Designing a minibinder for an SgcJ/EcaC family oxidoreductase

The site on this Myxococcota SgcJ/EcaC family oxidoreductase poses a mixed chemical problem. Nonpolar side chains from its strands and a helix lie among loops bearing acidic groups and exposed backbone. A binder must cover the greasy surface without stranding polar groups away from water.

The target sequence is: MASSASQAGAEDTTTPSTDEKAIRDLVEAWAQAVRDGDMDGVLAHHTMDVVMFDVPLPLQRTGLAAYRAAWEPFLSGGPHRGFTLGELSITAGGAAAFCHALVRVGDENDFAVRLTLGLVKARGRWLIAHEHHSAPLAEG

The 88-residue starting binder is: GKRERIKRVKKAFFKLYREYQAKRRELKRKARESGGEERERYERAIEELDEAFAPWQTFYFLVMMTGELPPKKPPSEEEMEELFERLP

Computed backbone of the complex, before any changes:
Amino acid sequence: MASSASQAGAEDTTTPSTDEKAIRDLVEAWAQAVRDGDMDGVLAHHTMDVVMFDVPLPLQRTGLAAYRAAWEPFLSGGPHRGFTLGELSITAGGAAAFCHALVRVGDENDFAVRLTLGLVKARGRWLIAHEHHSAPLAEG
Amino acid sequence: GKRERIKRVKKAFFKLYREYQAKRRELKRKARESGGEERERYERAIEELDEAFAPWQTFYFLVMMTGELPPKKPPSEEEMEELFERLP
Repeated sequence: MASSASQAGAEDTTTPSTDEKAIRDLVEAWAQAVRDGDMDGVLAHHTMDVVMFDVPLPLQRTGLAAYRAAWEPFLSGGPHRGFTLGELSITAGGAAAFCHALVRVGDENDFAVRLTLGLVKARGRWLIAHEHHSAPLAEG
Repeated sequence: GKRERIKRVKKAFFKLYREYQAKRRELKRKARESGGEERERYERAIEELDEAFAPWQTFYFLVMMTGELPPKKPPSEEEMEELFERLP
């Protein structure tokens, strides 16, 4: 059977794909866990061998134990109800995806952290395999 | 208030950051000009410097993000200055 030469490669900009919706739900669930101070929920959406680049040293962190340690200082300060993902943009392929957002806490703080996530799909489930936080250093 | 706290922490962070960077550049230069055990000594000093300053990076980041002082504090400015003087 010849493949249908439909516009399968043409993107539907008005309706997110099933994968895009699943990733959005996952990322929003992760953000809710952060707001709640729920470390188990923060960890739950990541691969066992996640690689994280965070603002402070070390240069990189690998695995859930190191990932947990990176989040511990932030979460130990209690819930952060104002934690938000602004301008979340998701690009999904068949088995891999990435997204990025601007992270803020509260609506009056101008300081934002750049978030990039790399995701993989395994056995029909999306998981975060890479998490990158960055922020410019600007004195003024 | 929250604004004044952010301003105070930011001022302290960048003062220490400039000193940290200056010391780190000096140690790297000395390492490049050295060999053997002396080079290793400078490289270990860089590691110690980085480990000591990392908590200030975390603290600065958390205060800038939240406007609040996190419960875990970095080494004092005085402790950091003593370290900068003590390292080779």

All structures here are computed, and every binding outcome is a prediction drawn from them, not a measurement. Substitutions are always in the binder, and each variant is built on and compared with the current lead, initially the starting design.

1. Binder Tyr20, in helix 1, only grazes target Leu57. Does Y20W help or hurt predicted binding? It helps, and the variant becomes the current lead. Tryptophan offers more nonpolar surface, but it too only grazes Leu57, so the contacts leave the gain unexplained.

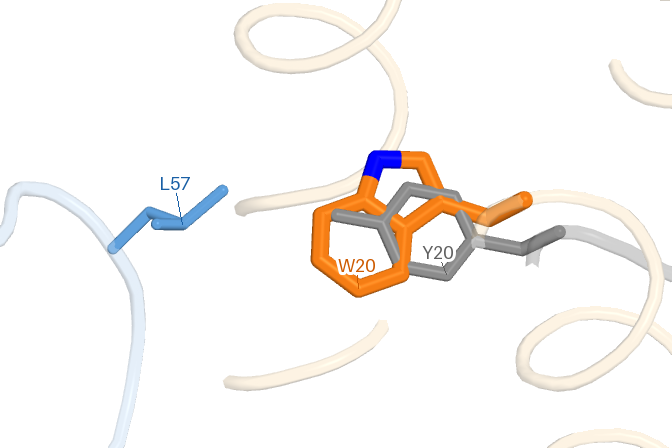
Y20W beside target Leu57, with the old side chain gray, the new one orange and target residues blue. Each close-up shows one of several predicted models, with close polar atoms joined by dashes; the text goes by what most predictions agree on, which may be fewer bonds.

2. Binder Lys10 brushes target Ala138 and Gly140, while Asp50, in helix 2, rests against target Leu57. What is the expected affinity change for K10T+D50M? A large decrease. No reliable bound arrangement emerges. Both substitutions remove a charge, and either could be responsible.

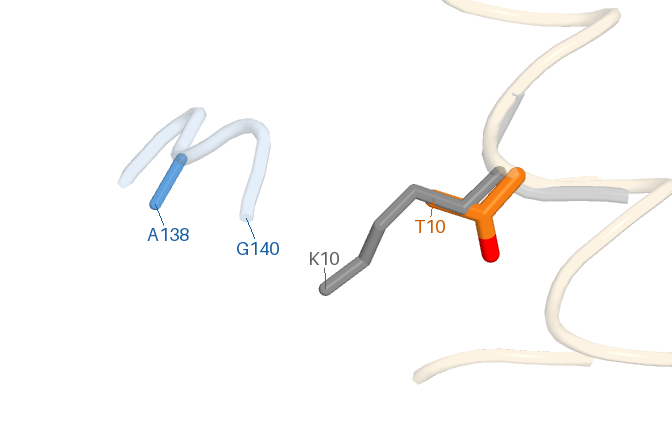
K10T near target Ala138 and Gly140, overlaid on the current lead's pose.

3. Binder Met64, in helix 2, lies against target Phe111 and hydrogen-bonds through its backbone to target Asn109. How does M64D stack up against the current lead? Far behind in predicted binding. The model cannot place it with confidence. A short, charged aspartate is probably a poor replacement for methionine's flexible, nonpolar contact with the ring.

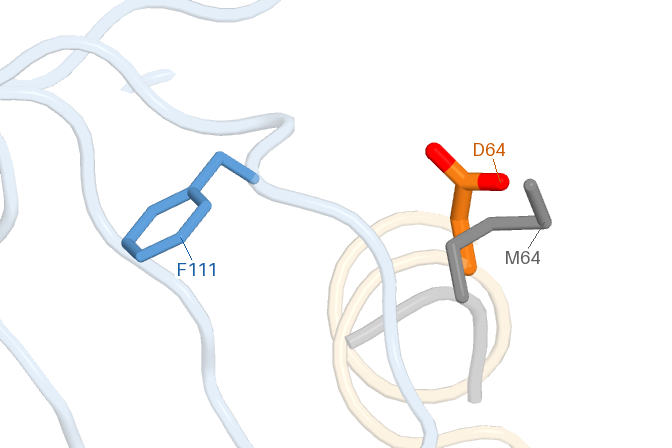
M64D beside target Phe111.

4. Binder Asp50 and Met64 touch target Leu57 and Phe111, respectively. Does D50V+M64F leave the target bound more firmly? No, much less firmly, the model predicts. Its placement is uncertain. Both new side chains are nonpolar, so greasiness alone seems insufficient, though their effects cannot be separated.

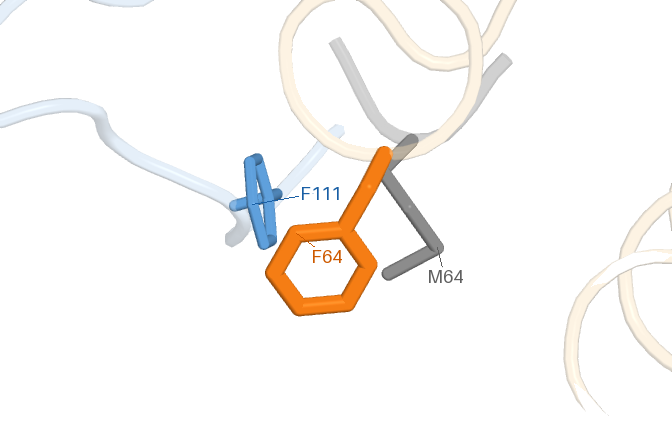
M64F near target Phe111, overlaid on the current lead's pose.

5. Binder Phe14, in helix 1, lies across the target loop of Leu137, Ala138 and Glu139. What verdict does F14L earn? Unfavourable; predicted binding goes down. Leucine retains only the Leu137 contact, suggesting that it lacks the broad, flat face needed to span this loop.

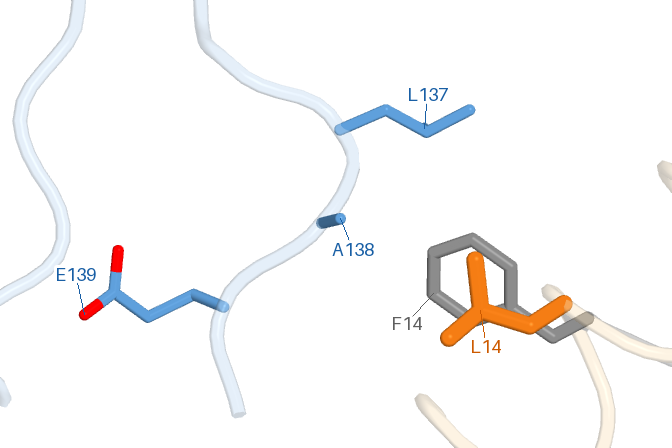
F14L with target Leu137, Ala138 and Glu139.

6. Binder Leu62, in helix 2, nestles against Pro73 and Phe74 of a target helix. Does L62E help or hurt? It badly hurts predicted binding. No dependable pose is found, plausibly because these nonpolar rings cannot repay a carboxylate for the water it would lose.

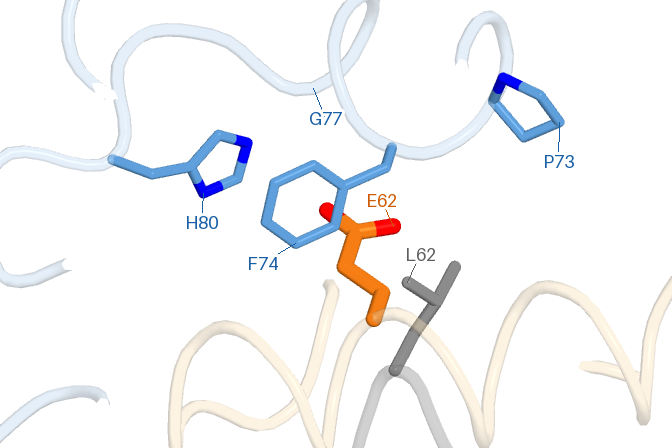
L62E with target Pro73, Phe74, Gly77 and His80.

7. Binder Gln57, in helix 2, contacts target Pro56 and Leu57 and hydrogen-bonds to the latter's backbone. What affinity change is expected for Q57Y? A decrease. Tyrosine meets target Val55 and Pro56, and binder Phe61 gains target Ala135, but the hydrogen bond to Leu57 disappears. The added packing apparently cannot replace a well-placed amide.

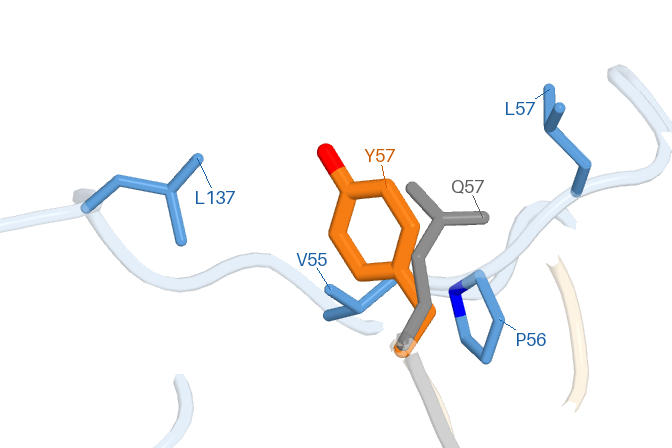
Q57Y with target Val55, Pro56, Leu57 and Leu137.

8. Binder Phe14 covers target Leu137 through Glu139. Where does F14E stand against the current lead? Behind it in modelled binding. Glutamate scarcely reaches Glu139, and binder Arg18 loses its salt bridge to that residue. Losing the ring's packing is the likely cause, perhaps compounded by repulsion between the acids.

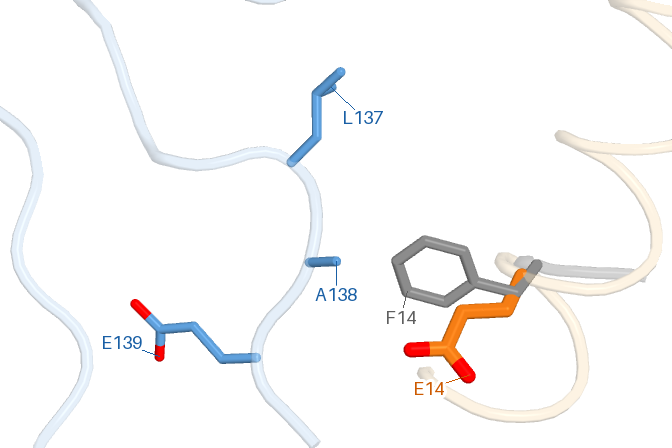
F14E with target Leu137, Ala138 and Glu139.

9. Binder Phe61, in helix 2, sits against target Val55 and Phe111. Is the target held more firmly with F61P? No, predicted binding is far weaker. The complex cannot be modelled confidently. Proline removes the aromatic ring and a backbone hydrogen-bond donor, so both packing and helix shape may suffer.

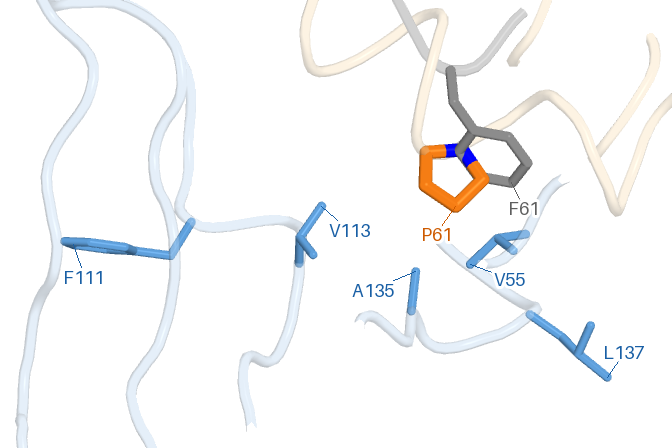
F61P with target Val55, Phe111, Val113, Ala135 and Leu137.

10. Binder Phe14 spans target Leu137 through Glu139, while Met65, in helix 2, contacts target Val105, Phe111 and Val113 and makes a backbone hydrogen bond to Asn109. What is the verdict on F14L+M65F? Unfavourable; computed binding falls. Phe65 keeps those contacts and adds target Phe74, Phe83, Val103 and Arg104. However, Leu14 has no stable partner, and binder Arg18 loses its salt bridge. Since F14L is unfavourable alone, it probably drives this decline.

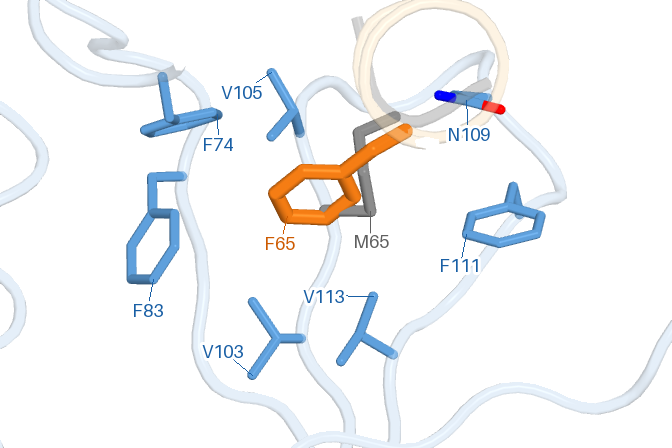
M65F with target Phe74, Phe83, Val103, Val105, Asn109, Phe111 and Val113.

11. Binder Asp50 leans on target Leu57, and Tyr60, also in helix 2, skims target Leu137 and Ala138. Does D50F+Y60F help or hurt? It hurts predicted binding severely. No convincing pose results. Every nonpolar replacement of Asp50 has fared badly, which casts suspicion on that change, but each has come with a second substitution.

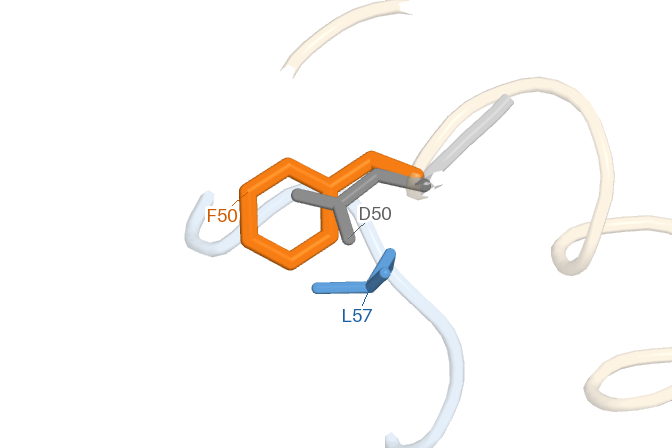
D50F near target Leu57, overlaid on the current lead's pose.

12. Binder Thr58, in helix 2, touches target Pro73, and Met64 touches target Phe111. What is the expected affinity change for T58L+M64V? A steep drop. The binder's position is left unresolved. Leucine might crowd Pro73, or valine might lack methionine's reach and flexibility; this pairing cannot tell us which.

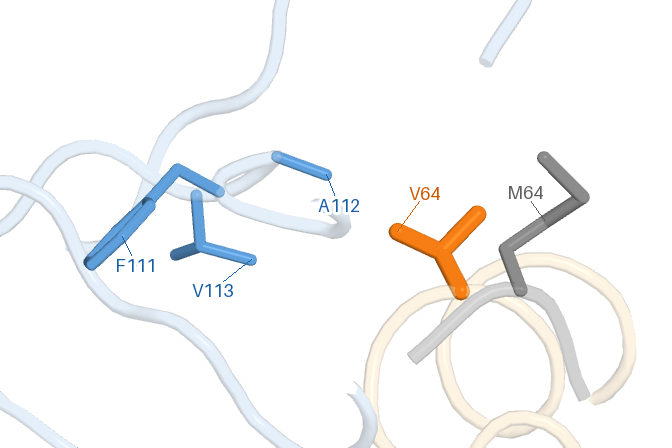
M64V with target Phe111, Ala112 and Val113.

13. The ring of binder Phe14 rests along target Leu137, Ala138 and Glu139. How does F14M compare with the current lead? It trails in predicted binding. Methionine holds only Leu137, and binder Arg18 again loses its salt bridge. A flexible nonpolar chain seems no substitute for the ring's breadth.

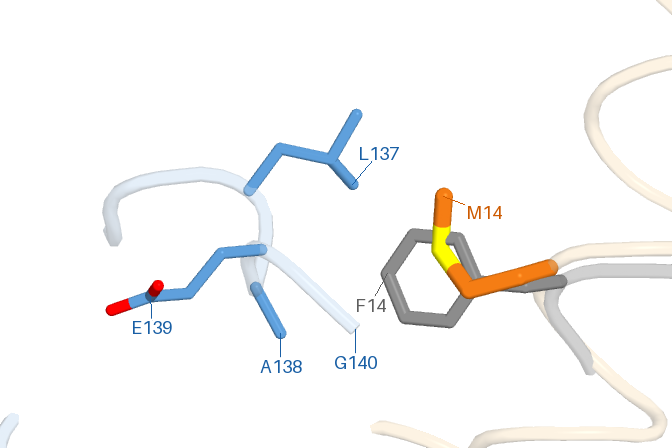
F14M with target Leu137, Ala138, Glu139 and Gly140.

14. Binder Met65 fits against target Val105, Phe111 and Val113. Does M65F alone leave the target bound more firmly? No, about as firmly in the prediction, so the current lead stays. The ring again adds target Phe74, Phe83, Val103 and Arg104, and binder Thr66 gains Phe74. The pocket appears to accommodate the bulk, but the contacts do not explain why it brings no benefit.

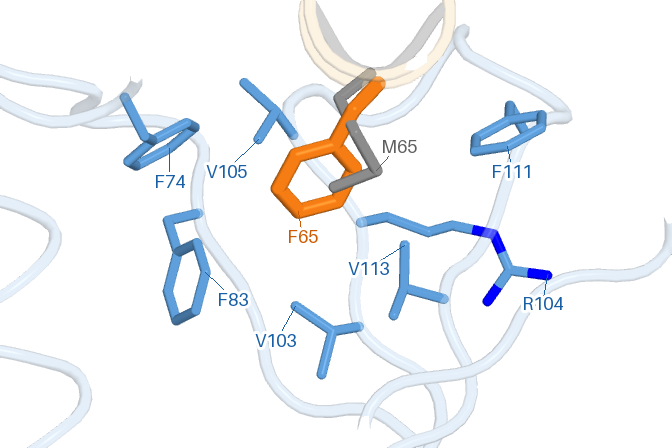
M65F with target Phe74, Phe83, Val103, Arg104, Val105, Phe111 and Val113.

15. Binder Phe14 contacts target Leu137, Ala138 and the acidic Glu139. What verdict does F14R receive? Unfavourable; modelled binding declines. Arginine only brushes Glu139 and Gly140. Binder Phe61 gains target Pro56 and Val113, but binder Tyr17 loses Leu137, Met65 loses Val105 and Arg18 loses its salt bridge. Even a complementary charge apparently cannot replace the ring.

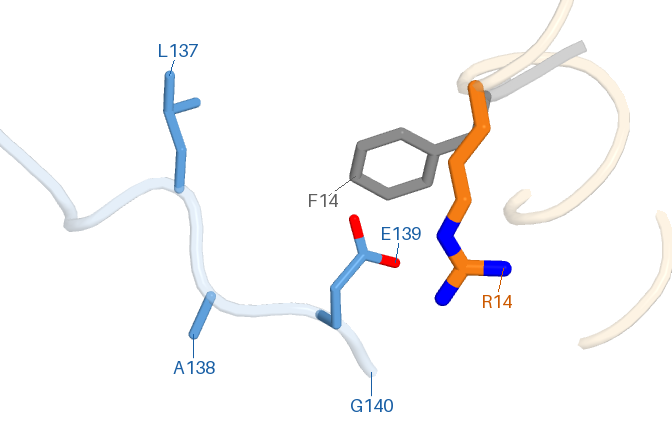
F14R with target Leu137, Ala138, Glu139 and Gly140.

16. Binder Tyr17, in helix 1, presses against target Leu137. Does Y17W help or hurt predicted binding? Neither, and the current lead stays. Tryptophan makes the same contact, suggesting that either ring covers this leucine adequately.

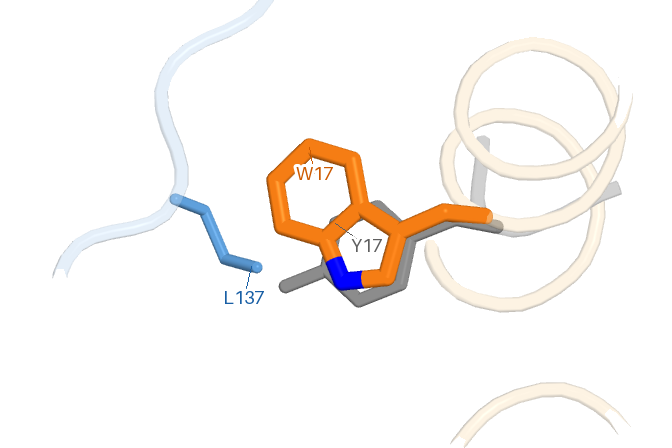
Y17W beside target Leu137.

17. Binder Pro55, in helix 2, has no lasting target contact, while Met65 meets target Val105, Phe111 and Val113. What affinity change is expected for P55K+M65L? An increase, and this variant becomes the current lead. Leu65 keeps Val105, Phe111 and the backbone bond to Asn109, adds target Phe74 and Arg104, and cedes Val113 to binder Phe61. Lys55 also has no steady partner. Leucine may fit the pocket better, or removing proline may steady the helix; neither substitution is tested alone.

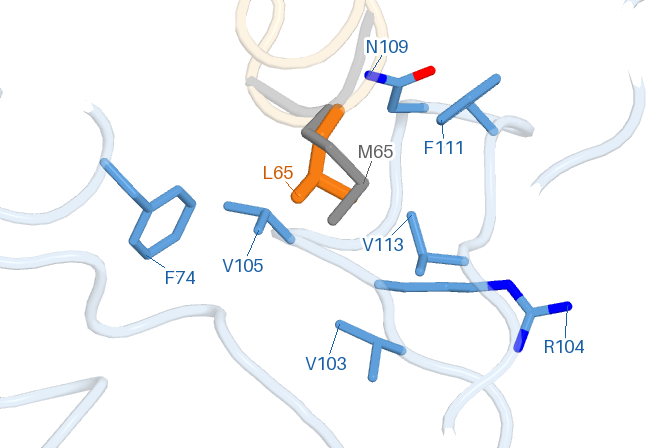
M65L with target Phe74, Val103, Arg104, Val105, Asn109, Phe111 and Val113.

18. Binder Leu62 abuts target Pro73 and Phe74. How does L62I stack up against the current lead? Ahead in predicted binding, so it is kept. Isoleucine holds the same partners. Binder Leu65 gains target Val103, Thr66 gains Phe74 and Pro71 gains Ser76, while Phe61 loses Val113. Moving the branch point may let this still nonpolar side chain seat its neighbours more snugly.

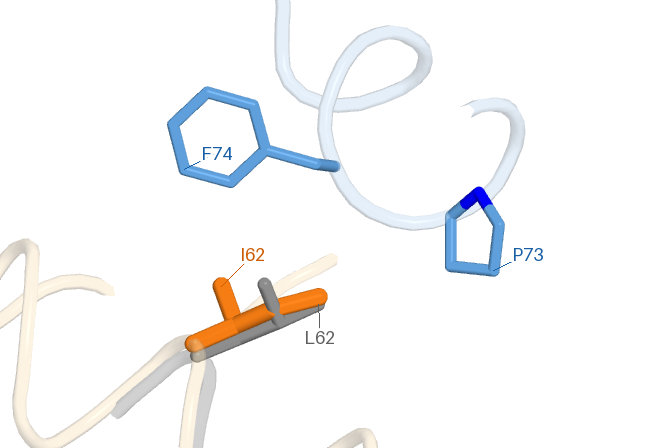
L62I with target Pro73 and Phe74.

The best design overall carries Y20W+P55K+L62I+M65L. It has a confidently modelled interface and is predicted to bind far better than the starting design.

Its sequence is: GKRERIKRVKKAFFKLYREWQAKRRELKRKARESGGEERERYERAIEELDEAFAKWQTFYFIVMLTGELPPKKPPSEEEMEELFERLP

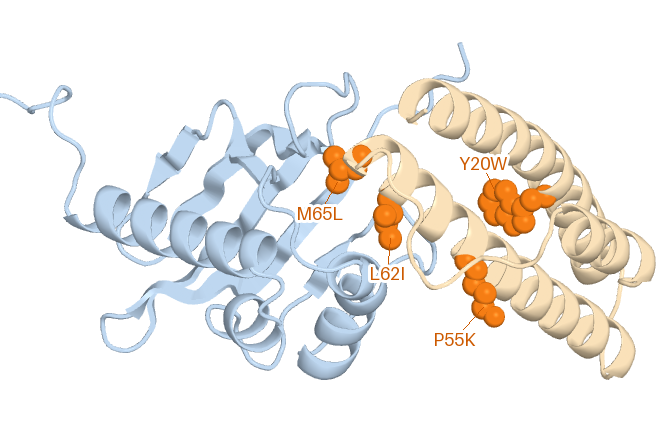
The whole final complex, with the target pale blue, the binder pale orange and side chains that differ from the start as orange spheres.

The predictions favor a nonpolar face on binder helix 2: Phe61 against target Val55 and Phe111, isoleucine at 62 against Pro73 and Phe74, and Met64 against Phe111. Binder position 65 accepts several large nonpolar side chains in the pocket around target Val105, with leucine present in the best design. Binder Gln57 supplies an amide for the backbone of target Leu57.

On helix 1, they favor phenylalanine at 14 across target Leu137 through Glu139, with Arg18 pairing with Glu139. Tyrosine or tryptophan serves at 17, and tryptophan is preferred at 20, which packs against target Leu57 in the final model.

They argue against acids at binder positions 62 and 64, proline at 61, tyrosine at 57 and every tested replacement of Phe14. Keeping binder Lys10, Asp50, Thr58 and Tyr60 is prudent, though these were changed only in paired substitutions. Extra contacts alone do not ensure better predicted binding; shape and the placement of polar groups appear to matter as well.